Designing a minibinder against the Clostridium botulinum protein CLI_3063

How does a small protein grip a site that is both greasy and edged with polar backbone? That was the problem posed by the UPF0735 ACT domain-containing protein CLI_3063, whose strands offered hydrophobic side chains to cover and backbone groups to hydrogen-bond.

Target sequence: MPNKFLIIDNSILPDIFEKVVKVKELLANGKVKDITEGVKTVGISRSTYYKYKDFVFSVSEGVKSQKATIGLLLGHERGTLSKILDRIAEYQGNILTINQDIPINNTANVSITFDISQMSIGLKELVEEIKNTKNVIKVDLIAME

Starting binder, 85 residues: QTIDELIIKLVDLIIEINEADEDERKEIAKEILEVLEELKGLGANIEVPYKEEDMDVEEAIKYIARYALRQGINGIIINIPFSLN

Co-folded model of the target and the binder:
Amino acid sequence: MPNKFLIIDNSILPDIFEKVVKVKELLANGKVKDITEGVKTVGISRSTYYKYKDFVFSVSEGVKSQKATIGLLLGHERGTLSKILDRIAEYQGNILTINQDIPINNTANVSITFDISQMSIGLKELVEEIKNTKNVIKVDLIAME
Amino acid sequence: QTIDELIIKLVDLIIEINEADEDERKEIAKEILEVLEELKGLGANIEVPYKEEDMDVEEAIKYIARYALRQGINGIIINIPFSLN
Repeated sequence: MPNKFLIIDNSILPDIFEKVVKVKELLANGKVKDITEGVKTVGISRSTYYKYKDFVFSVSEGVKSQKATIGLLLGHERGTLSKILDRIAEYQGNILTINQDIPINNTANVSITFDISQMSIGLKELVEEIKNTKNVIKVDLIAME
Repeated sequence: QTIDELIIKLVDLIIEINEADEDERKEIAKEILEVLEELKGLGANIEVPYKEEDMDVEEAIKYIARYALRQGINGIIINIPFSLN
């Protein structure tokens, strides 16, 4: 069953949900050390935070993860890396760094870090497409920043 | 009821339907639809974007957040683990 989402504009947002997402922000930014400090800072109970945290997400929370690093294990075939970079660019991913190891046993480890803030598809969908590309042996999502 | 109270009720119903059995879900879904209709009647701007099934919740939130940003919407995304239609 597909998940559905509601987008509620800030102009009509109840305070309680604004405070829930603020706790998440403070934790993510390191401004508070734990949930206890976070809920005290914004003025909600721990039970309120836990009730809503898995259901309410800010738009800014979704866009703060602006970089992804993927790891690839490629067969030693010319043009494979170039096709993957083209695919990322087609989806408005902006390539930031590429690290390619010297091939061992006709395979090469490559890591690509790219800006995902403008991407037109989800990162999971992109990873699946790369997995289905010829001569891609393995793809891993290493980090999101 | 105010828009604030209706949105809180809406989220509480979504949490309730997520934990409900099949028989309870039909009744809770009717309540959710009634609250959404009442919010619409009060002029509340709430969007219901569709996303593909194969995305986990974390990736879906990021996808919907980017969609909302592209549409010029700043606000809160609420996850509904059940179809409303």

All structures here were computed, and effects on binding were judged by a model's scoring of the interface, not measured.

The binder's two strands ran alongside the target's segment from Lys4 to Ile8, with strand 2 also pairing near the target's Phe57. Helix 1 covered the target's Pro14, Phe17 and Tyr52, and helix 3 its Phe5, Ile7 and Val59. Each variant was made from the best design so far, called the parent.

Variant 1. In L36I/K51A, the original Leu36 of helix 2 had grazed the target's Leu6, and Lys51 of strand 1 had rested on its Phe5. Predicted binding was about the same, and the parent stayed. Both new residues kept those contacts, suggesting that the lysine's charge was dispensable.

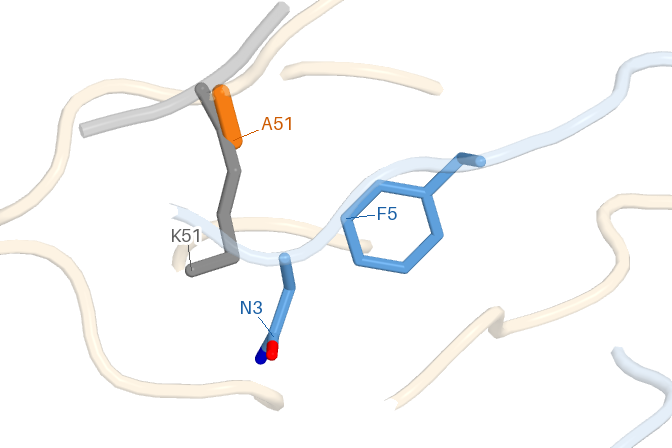
K51A beside the target's Asn3 and Phe5, with the old side chain gray, the new one orange and target residues blue. In every panel, a dashed line is a polar contact in that particular model; the text goes by what most predictions agree on, which may be fewer bonds.

Variant 2. N18F/E47R changed Asn18 of helix 1, which lay against the target's Phe55, and Glu47 of strand 1, which touched its Ile7 and shared a backbone hydrogen bond with it. The pair was predicted to bind far worse and was dropped. No reliable complex emerged, so neither the added bulk nor the charge reversal could be singled out.

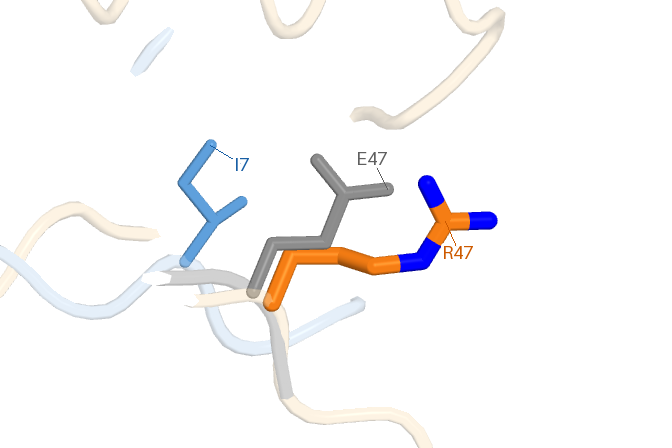
E47R near the target's Ile7.

Variant 3. E47K/E52D altered the same Glu47, along with loop residue Glu52, which had no lasting target contact. It underperformed in silico and was set aside. Lys47 kept both interactions with the target's Ile7 and Asp52 stayed clear, leaving the drop unexplained, though a positive charge at 47 had now appeared in two poorer variants.

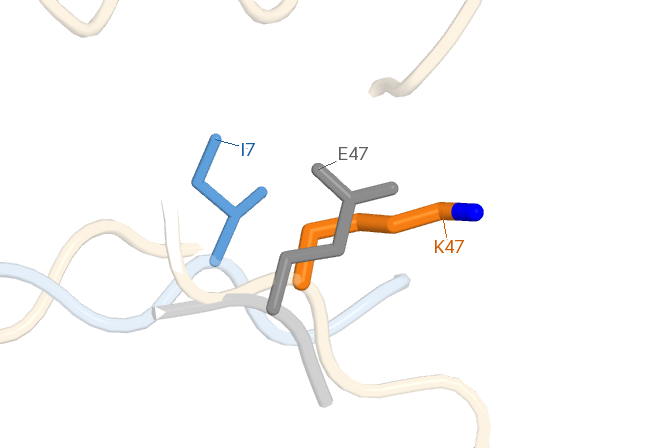
E47K near the target's Ile7.

Variant 4. M55E/I77G/N79R replaced Met55, a loop residue off the interface, and two residues of strand 2. Ile77 had touched the target's Phe5 and Val59, and Asn79 its Phe5. The variant was level by the score and was not adopted. Gly77 gave up the side-chain contacts, Arg79 still reached Phe5, and their backbone bonds to the target's Phe57 and Phe55 survived. Strand pairing may have mattered more here than side chains.

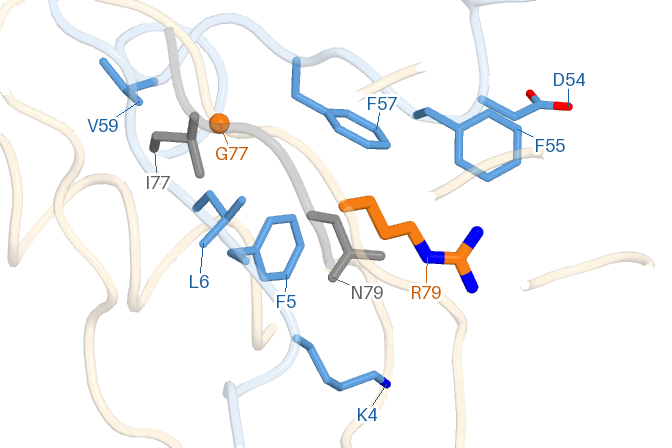
I77G/N79R with target residues including Phe5, Phe55, Phe57 and Val59.

Variant 5. I77L/I78V paired another change at Ile77 with one at Ile78, which touched the target's Ile8 and bonded to its Leu6 backbone. Predicted binding hardly moved, so the parent remained. Leu77 additionally reached the target's Ile7, while the shorter Val78 lost Ile8. With both backbone bonds intact, the gain and loss may have canceled.

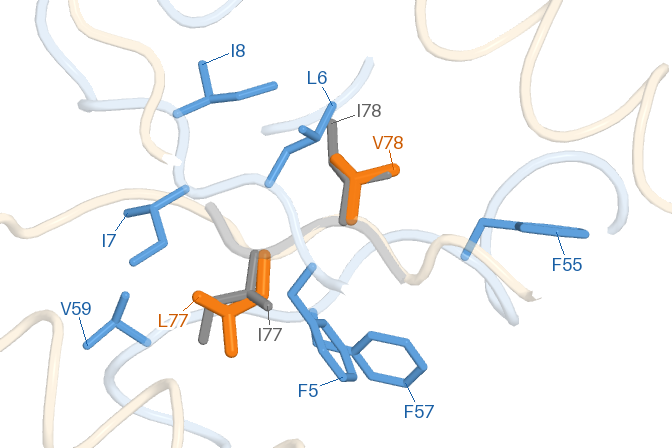
I77L/I78V with target residues including Phe5, Leu6, Ile7 and Ile8.

Variant 6. V48Y/M55H changed Val48 of strand 1, which sat against the target's Leu6, and the noncontacting Met55. It performed comparably in silico and was not kept. Tyr48 still met Leu6, and His55 only brushed the target's Asn3. There was apparently room for a ring at 48, but little reward.

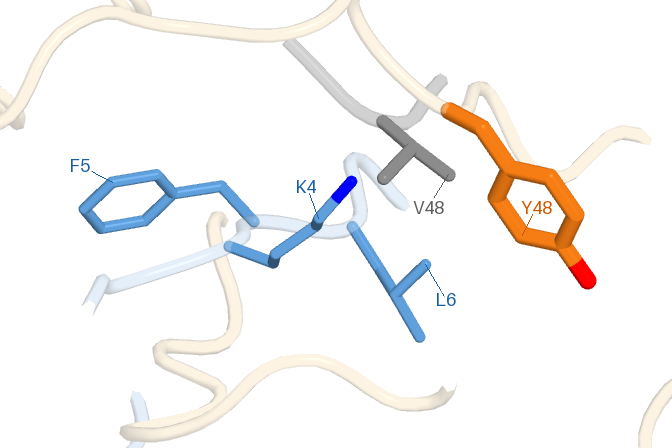
V48Y beside the target's Lys4, Phe5 and Leu6.

Variant 7. I8M/G75V/L84I involved Ile8 of helix 1, set against the target's Pro14, Ile16 and Phe17; loop residue Gly75, backbone-bonded to its Val59; and Leu84, off the interface. This was a poorer predicted binder and was discarded. Met8 kept its partners. Val75 touched the target's Ile7, Ile8 and Val59 but lost the hydrogen bond, and the binder's Ala68 lost Ile7 and Val59. A branched side chain may have wedged this tight junction apart.

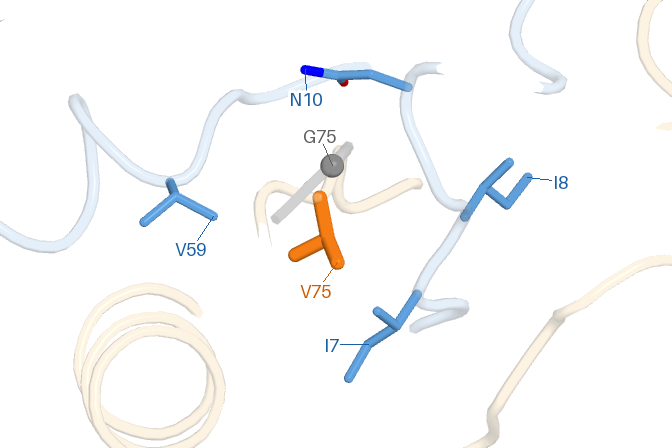
G75V with the target's Ile7, Ile8, Asn10 and Val59, the parent overlaid on the new pose.

Variant 8. I15P/L84E changed the free Leu84 and Ile15 of helix 1, which had nestled against the target's Lys51, Tyr52 and Phe55. Far inferior by the score, it was abandoned. The complex could not be modelled with confidence. Proline lacks the amide hydrogen a helix needs, making it the likelier, though unproven, cause.

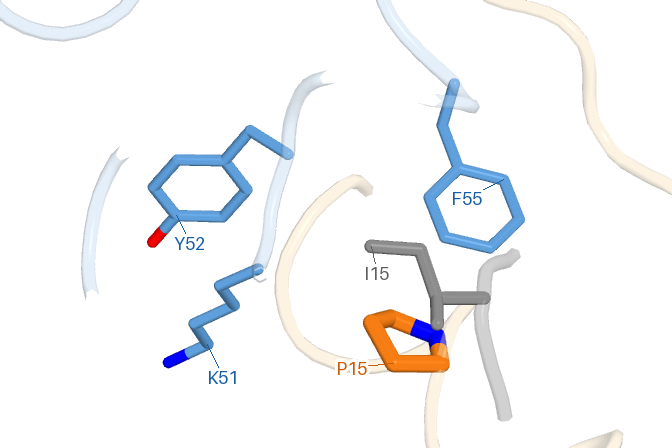
I15P near the target's Lys51, Tyr52 and Phe55.

Variant 9. D4T/L10K/E52A altered two helix 1 residues, Asp4 against the target's Pro14 and Leu10 against its Leu6, plus the noncontacting Glu52. It was predicted to bind worse, and the parent stood. Thr4 and Lys10 retained those partners, while the target's Phe55 exchanged the binder's Asn18 for Pro81. Placing a charge beside the greasy Leu6 was one plausible cost.

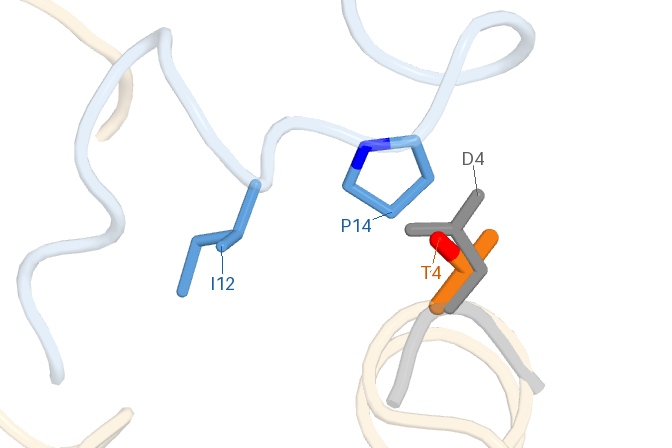
D4T with the target's Ile12 and Pro14, the parent overlaid on the new pose.

Variant 10. P49L/K51V changed strand 1, where Pro49 touched the target's Ile7 and Lys51 its Phe5. The variant outperformed in silico and became the parent. Both contacts persisted, and new backbone hydrogen bonds joined Leu49 to the target's Phe5 and Val51 to its Asn3. Removing proline freed an amide hydrogen, and valine favors strands, so the longer pairing probably explained the gain.

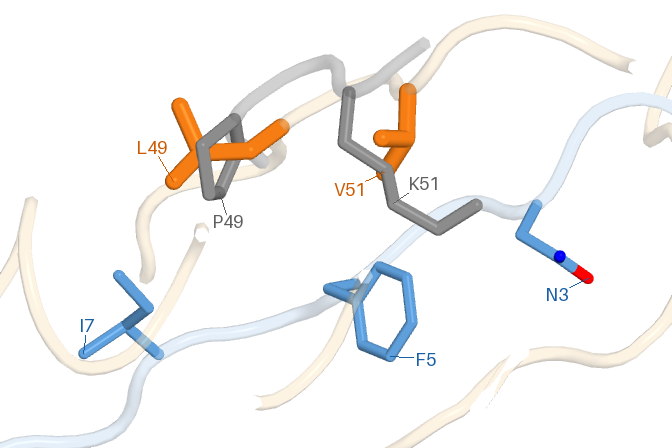
P49L/K51V along the target's Asn3, Phe5 and Ile7.

Variant 11. L69I/N79P/P81E replaced Leu69 of helix 3, against the target's Val59 and Val63; Asn79, touching its Phe5 and backbone-bonded to Phe55; and loop residue Pro81, just reaching its Asn3. This better predicted binder was carried forward. Ile69 kept its partners, Pro79 traded the hydrogen bond for contact with the target's Phe57, and Glu81 formed a salt bridge with its Lys4. Aromatic contact and charge pairing could both have helped.

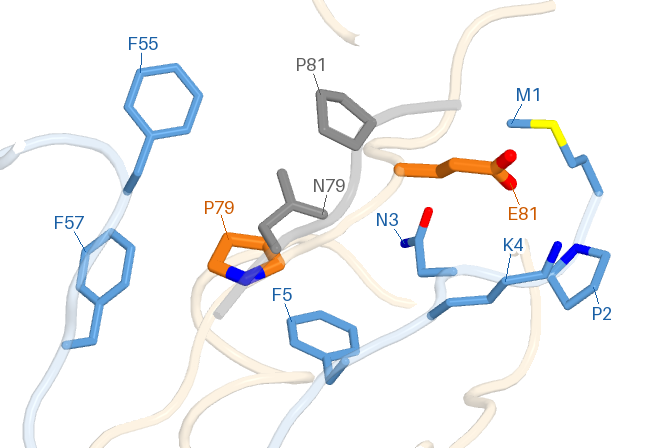
N79P/P81E with target residues including Lys4, Phe5, Phe55 and Phe57.

Variant 12. F82Y/S83D changed the tail, where Phe82 now had no lasting contact and Ser83 skimmed the target's Met1. Predicted binding was essentially unchanged, and the parent was retained. Asp83 formed a salt bridge with the target's Lys4, which Tyr82 grazed, but the binder's Ile15 lost the target's Lys51. An exposed ion pair may have been worth little.

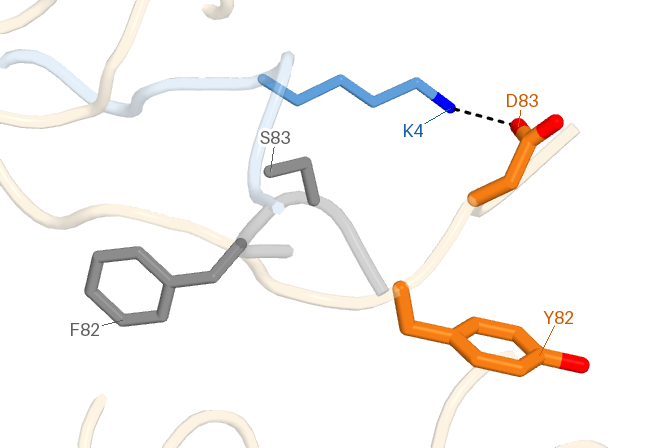
F82Y/S83D near the target's Lys4, the parent overlaid on the new pose.

Variant 13. V48F/I77Y put rings in place of Val48, against the target's Leu6, and Ile77, against its Phe5 and Val59. It matched the parent in silico without displacing it. Phe48 kept Leu6, and Tyr77 extended to the target's Phe57 and Ser58, but the binder's Ile14, Ile15 and Ile46 each lost a contact. Bulk seemed merely to redistribute the packing.

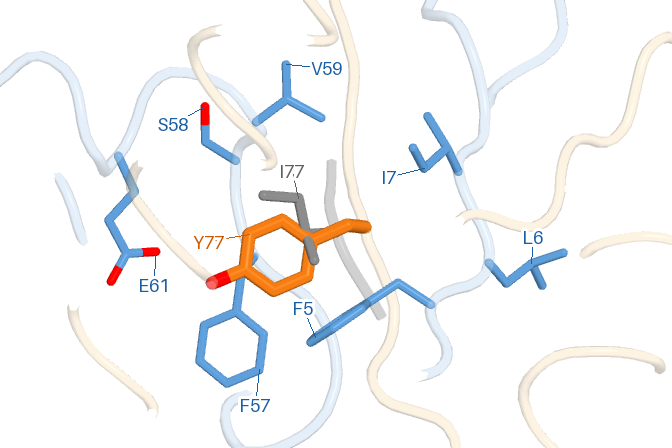
I77Y with target residues including Phe5, Phe57, Ser58 and Val59.

Variant 14. E47D/L49V shortened Glu47, backbone-bonded to the target's Ile7, and Leu49, which touched that residue and bonded to its Phe5 backbone. The result was a tie by the score and was not kept. All these interactions survived, as did the negative charge at 47, consistent with the backbone doing most of the work.

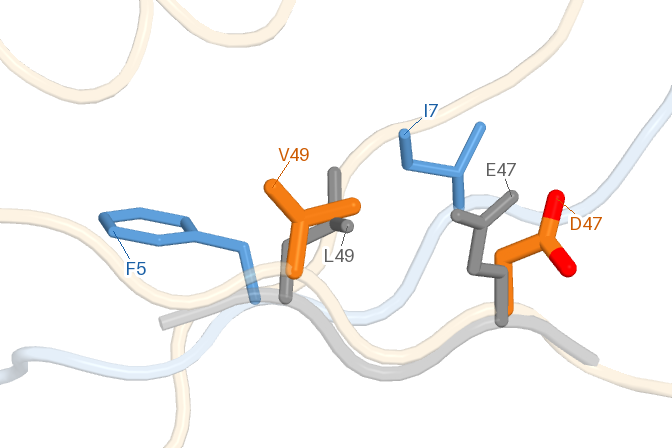
E47D/L49V along the target's Phe5 and Ile7, the parent overlaid on the new pose.

Variant 15. I64T/I78V trimmed Ile64 of helix 3, against the target's Phe5 and Ile7, and Ile78, against its Ile8. Predicted to bind better, it became the parent. Thr64 kept both partners, and Val78 shifted to the target's Leu6, retaining its backbone bond. The binder's Glu53 gained a hydrogen bond to the target's Asn3, though Leu49 and Val51 each lost a side-chain contact. Smaller residues may have let the chains settle together, but I78V had brought no gain in variant 5, so the credit remained uncertain.

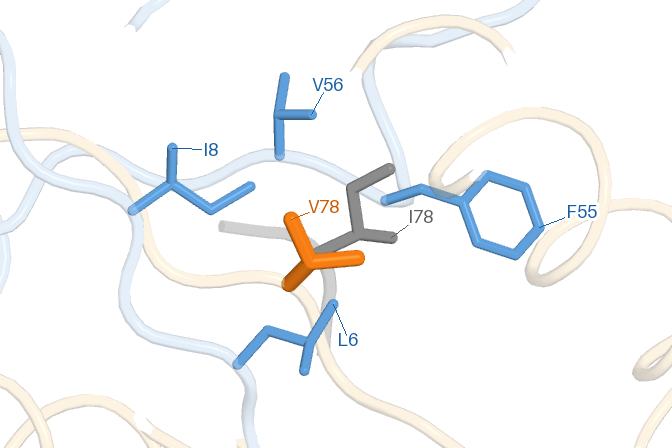
I78V with the target's Leu6, Ile8, Phe55 and Val56.

Variant 16. I8W/N45W/I46V changed Ile8, against the target's Pro14, Ile16 and Phe17, and two loop residues: Asn45, at the margin, and Ile46, against its Leu6, Ile8 and Ile12. It underperformed badly in silico and was dropped. Trp8 hydrogen-bonded to the target's Tyr52 but lost Pro14, Val46 kept only Leu6, and the binder's Ile15, Asn18 and Val48 also lost contacts. The large indole may have displaced helix 1 while the loop lost its grip.

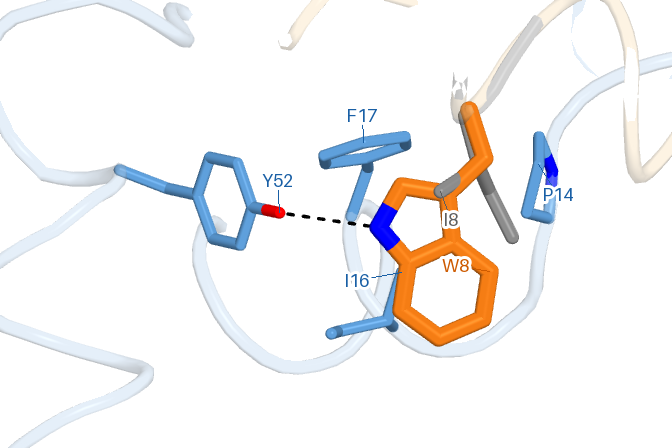
I8W with the target's Pro14, Ile16, Phe17 and Tyr52.

Variant 17. A44L/G75A enlarged loop residues Ala44, which grazed the target's Ile12, and Gly75, bonded to its Val59 backbone. It was inferior by the score, and the parent stayed. Leu44 engaged Ile12 as the binder's Ile3 lost it. Ala75 kept its hydrogen bond, but Ala68 again lost the target's Ile7, as in variant 7, suggesting that even a methyl crowded this junction.

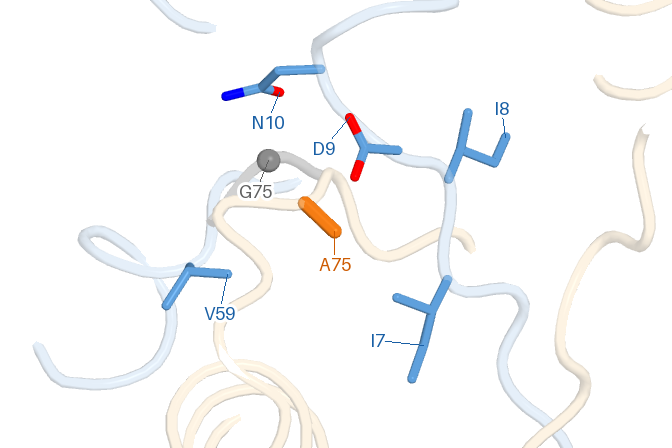
G75A with target residues including Ile7, Ile8 and Val59.

Variant 18. V51A/I69L changed Val51, which touched the target's Phe5 and bonded to its Asn3 backbone, and Ile69, against its Val59 and Val63. A poorer predicted binder resulted and was not adopted. Those contacts persisted, but the binder's Glu53 lost its hydrogen bond to Asn3. Alanine had been tolerated in variant 1, before the pairing lengthened; here, losing branching near the backbone at either position may have loosened the fit.

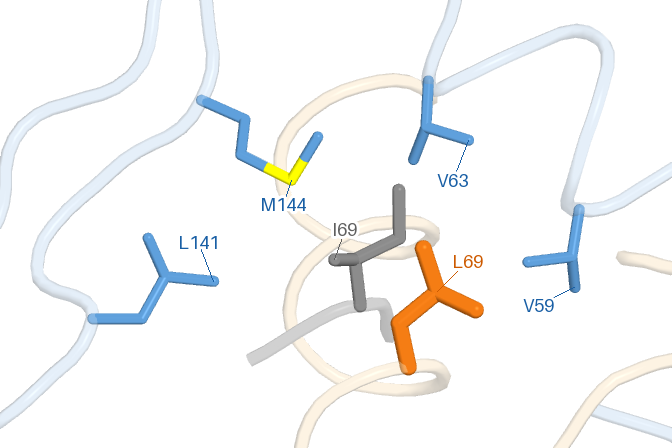
I69L with target residues including Val59 and Val63.

The best design was variant 15, carrying P49L/K51V/I64T/L69I/I78V/N79P/P81E. Its modelled interface was confident, and it was predicted to bind far better than the start.

Final sequence: QTIDELIIKLVDLIIEINEADEDERKEIAKEILEVLEELKGLGANIEVLYVEEDMDVEEAIKYTARYAIRQGINGIIVPIEFSLN

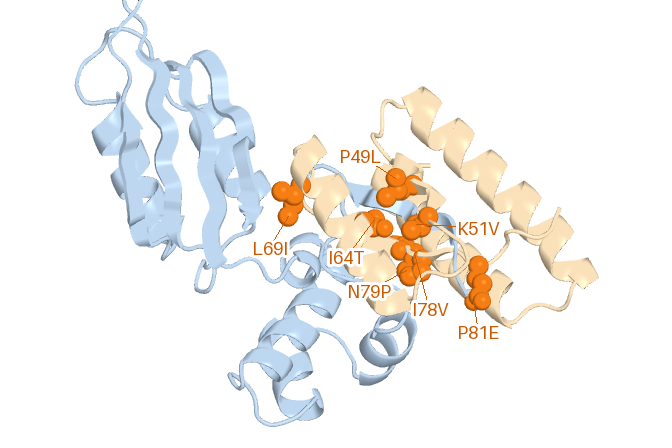
The final complex, with the target pale blue, the binder pale orange and side chains differing from the start as orange spheres.

What did this target want? The predictions favored backbone pairing on both sides of its first strand, through binder positions 47, 49 and 51 and positions 76, 78 and 80. That meant an aliphatic residue in place of proline at 49, valine at 51 and glycine at the 75 junction. They favored moderately sized hydrophobic cover: isoleucine at 8, 15, 46 and 69, leucine at 10, and compact Thr64, Val78 and Pro79 around the target's Phe5, Leu6 and Phe57. The best design also had Glu81 near the target's amino terminus. Positions 48 and 77 accepted varied side chains without benefit.

Because replacements always came in groups, the warnings were inferences. The predictions disfavored proline within helix 1, bulky aromatics at 8 or 18, positive charge at 10 or 47, and added side chains at 75.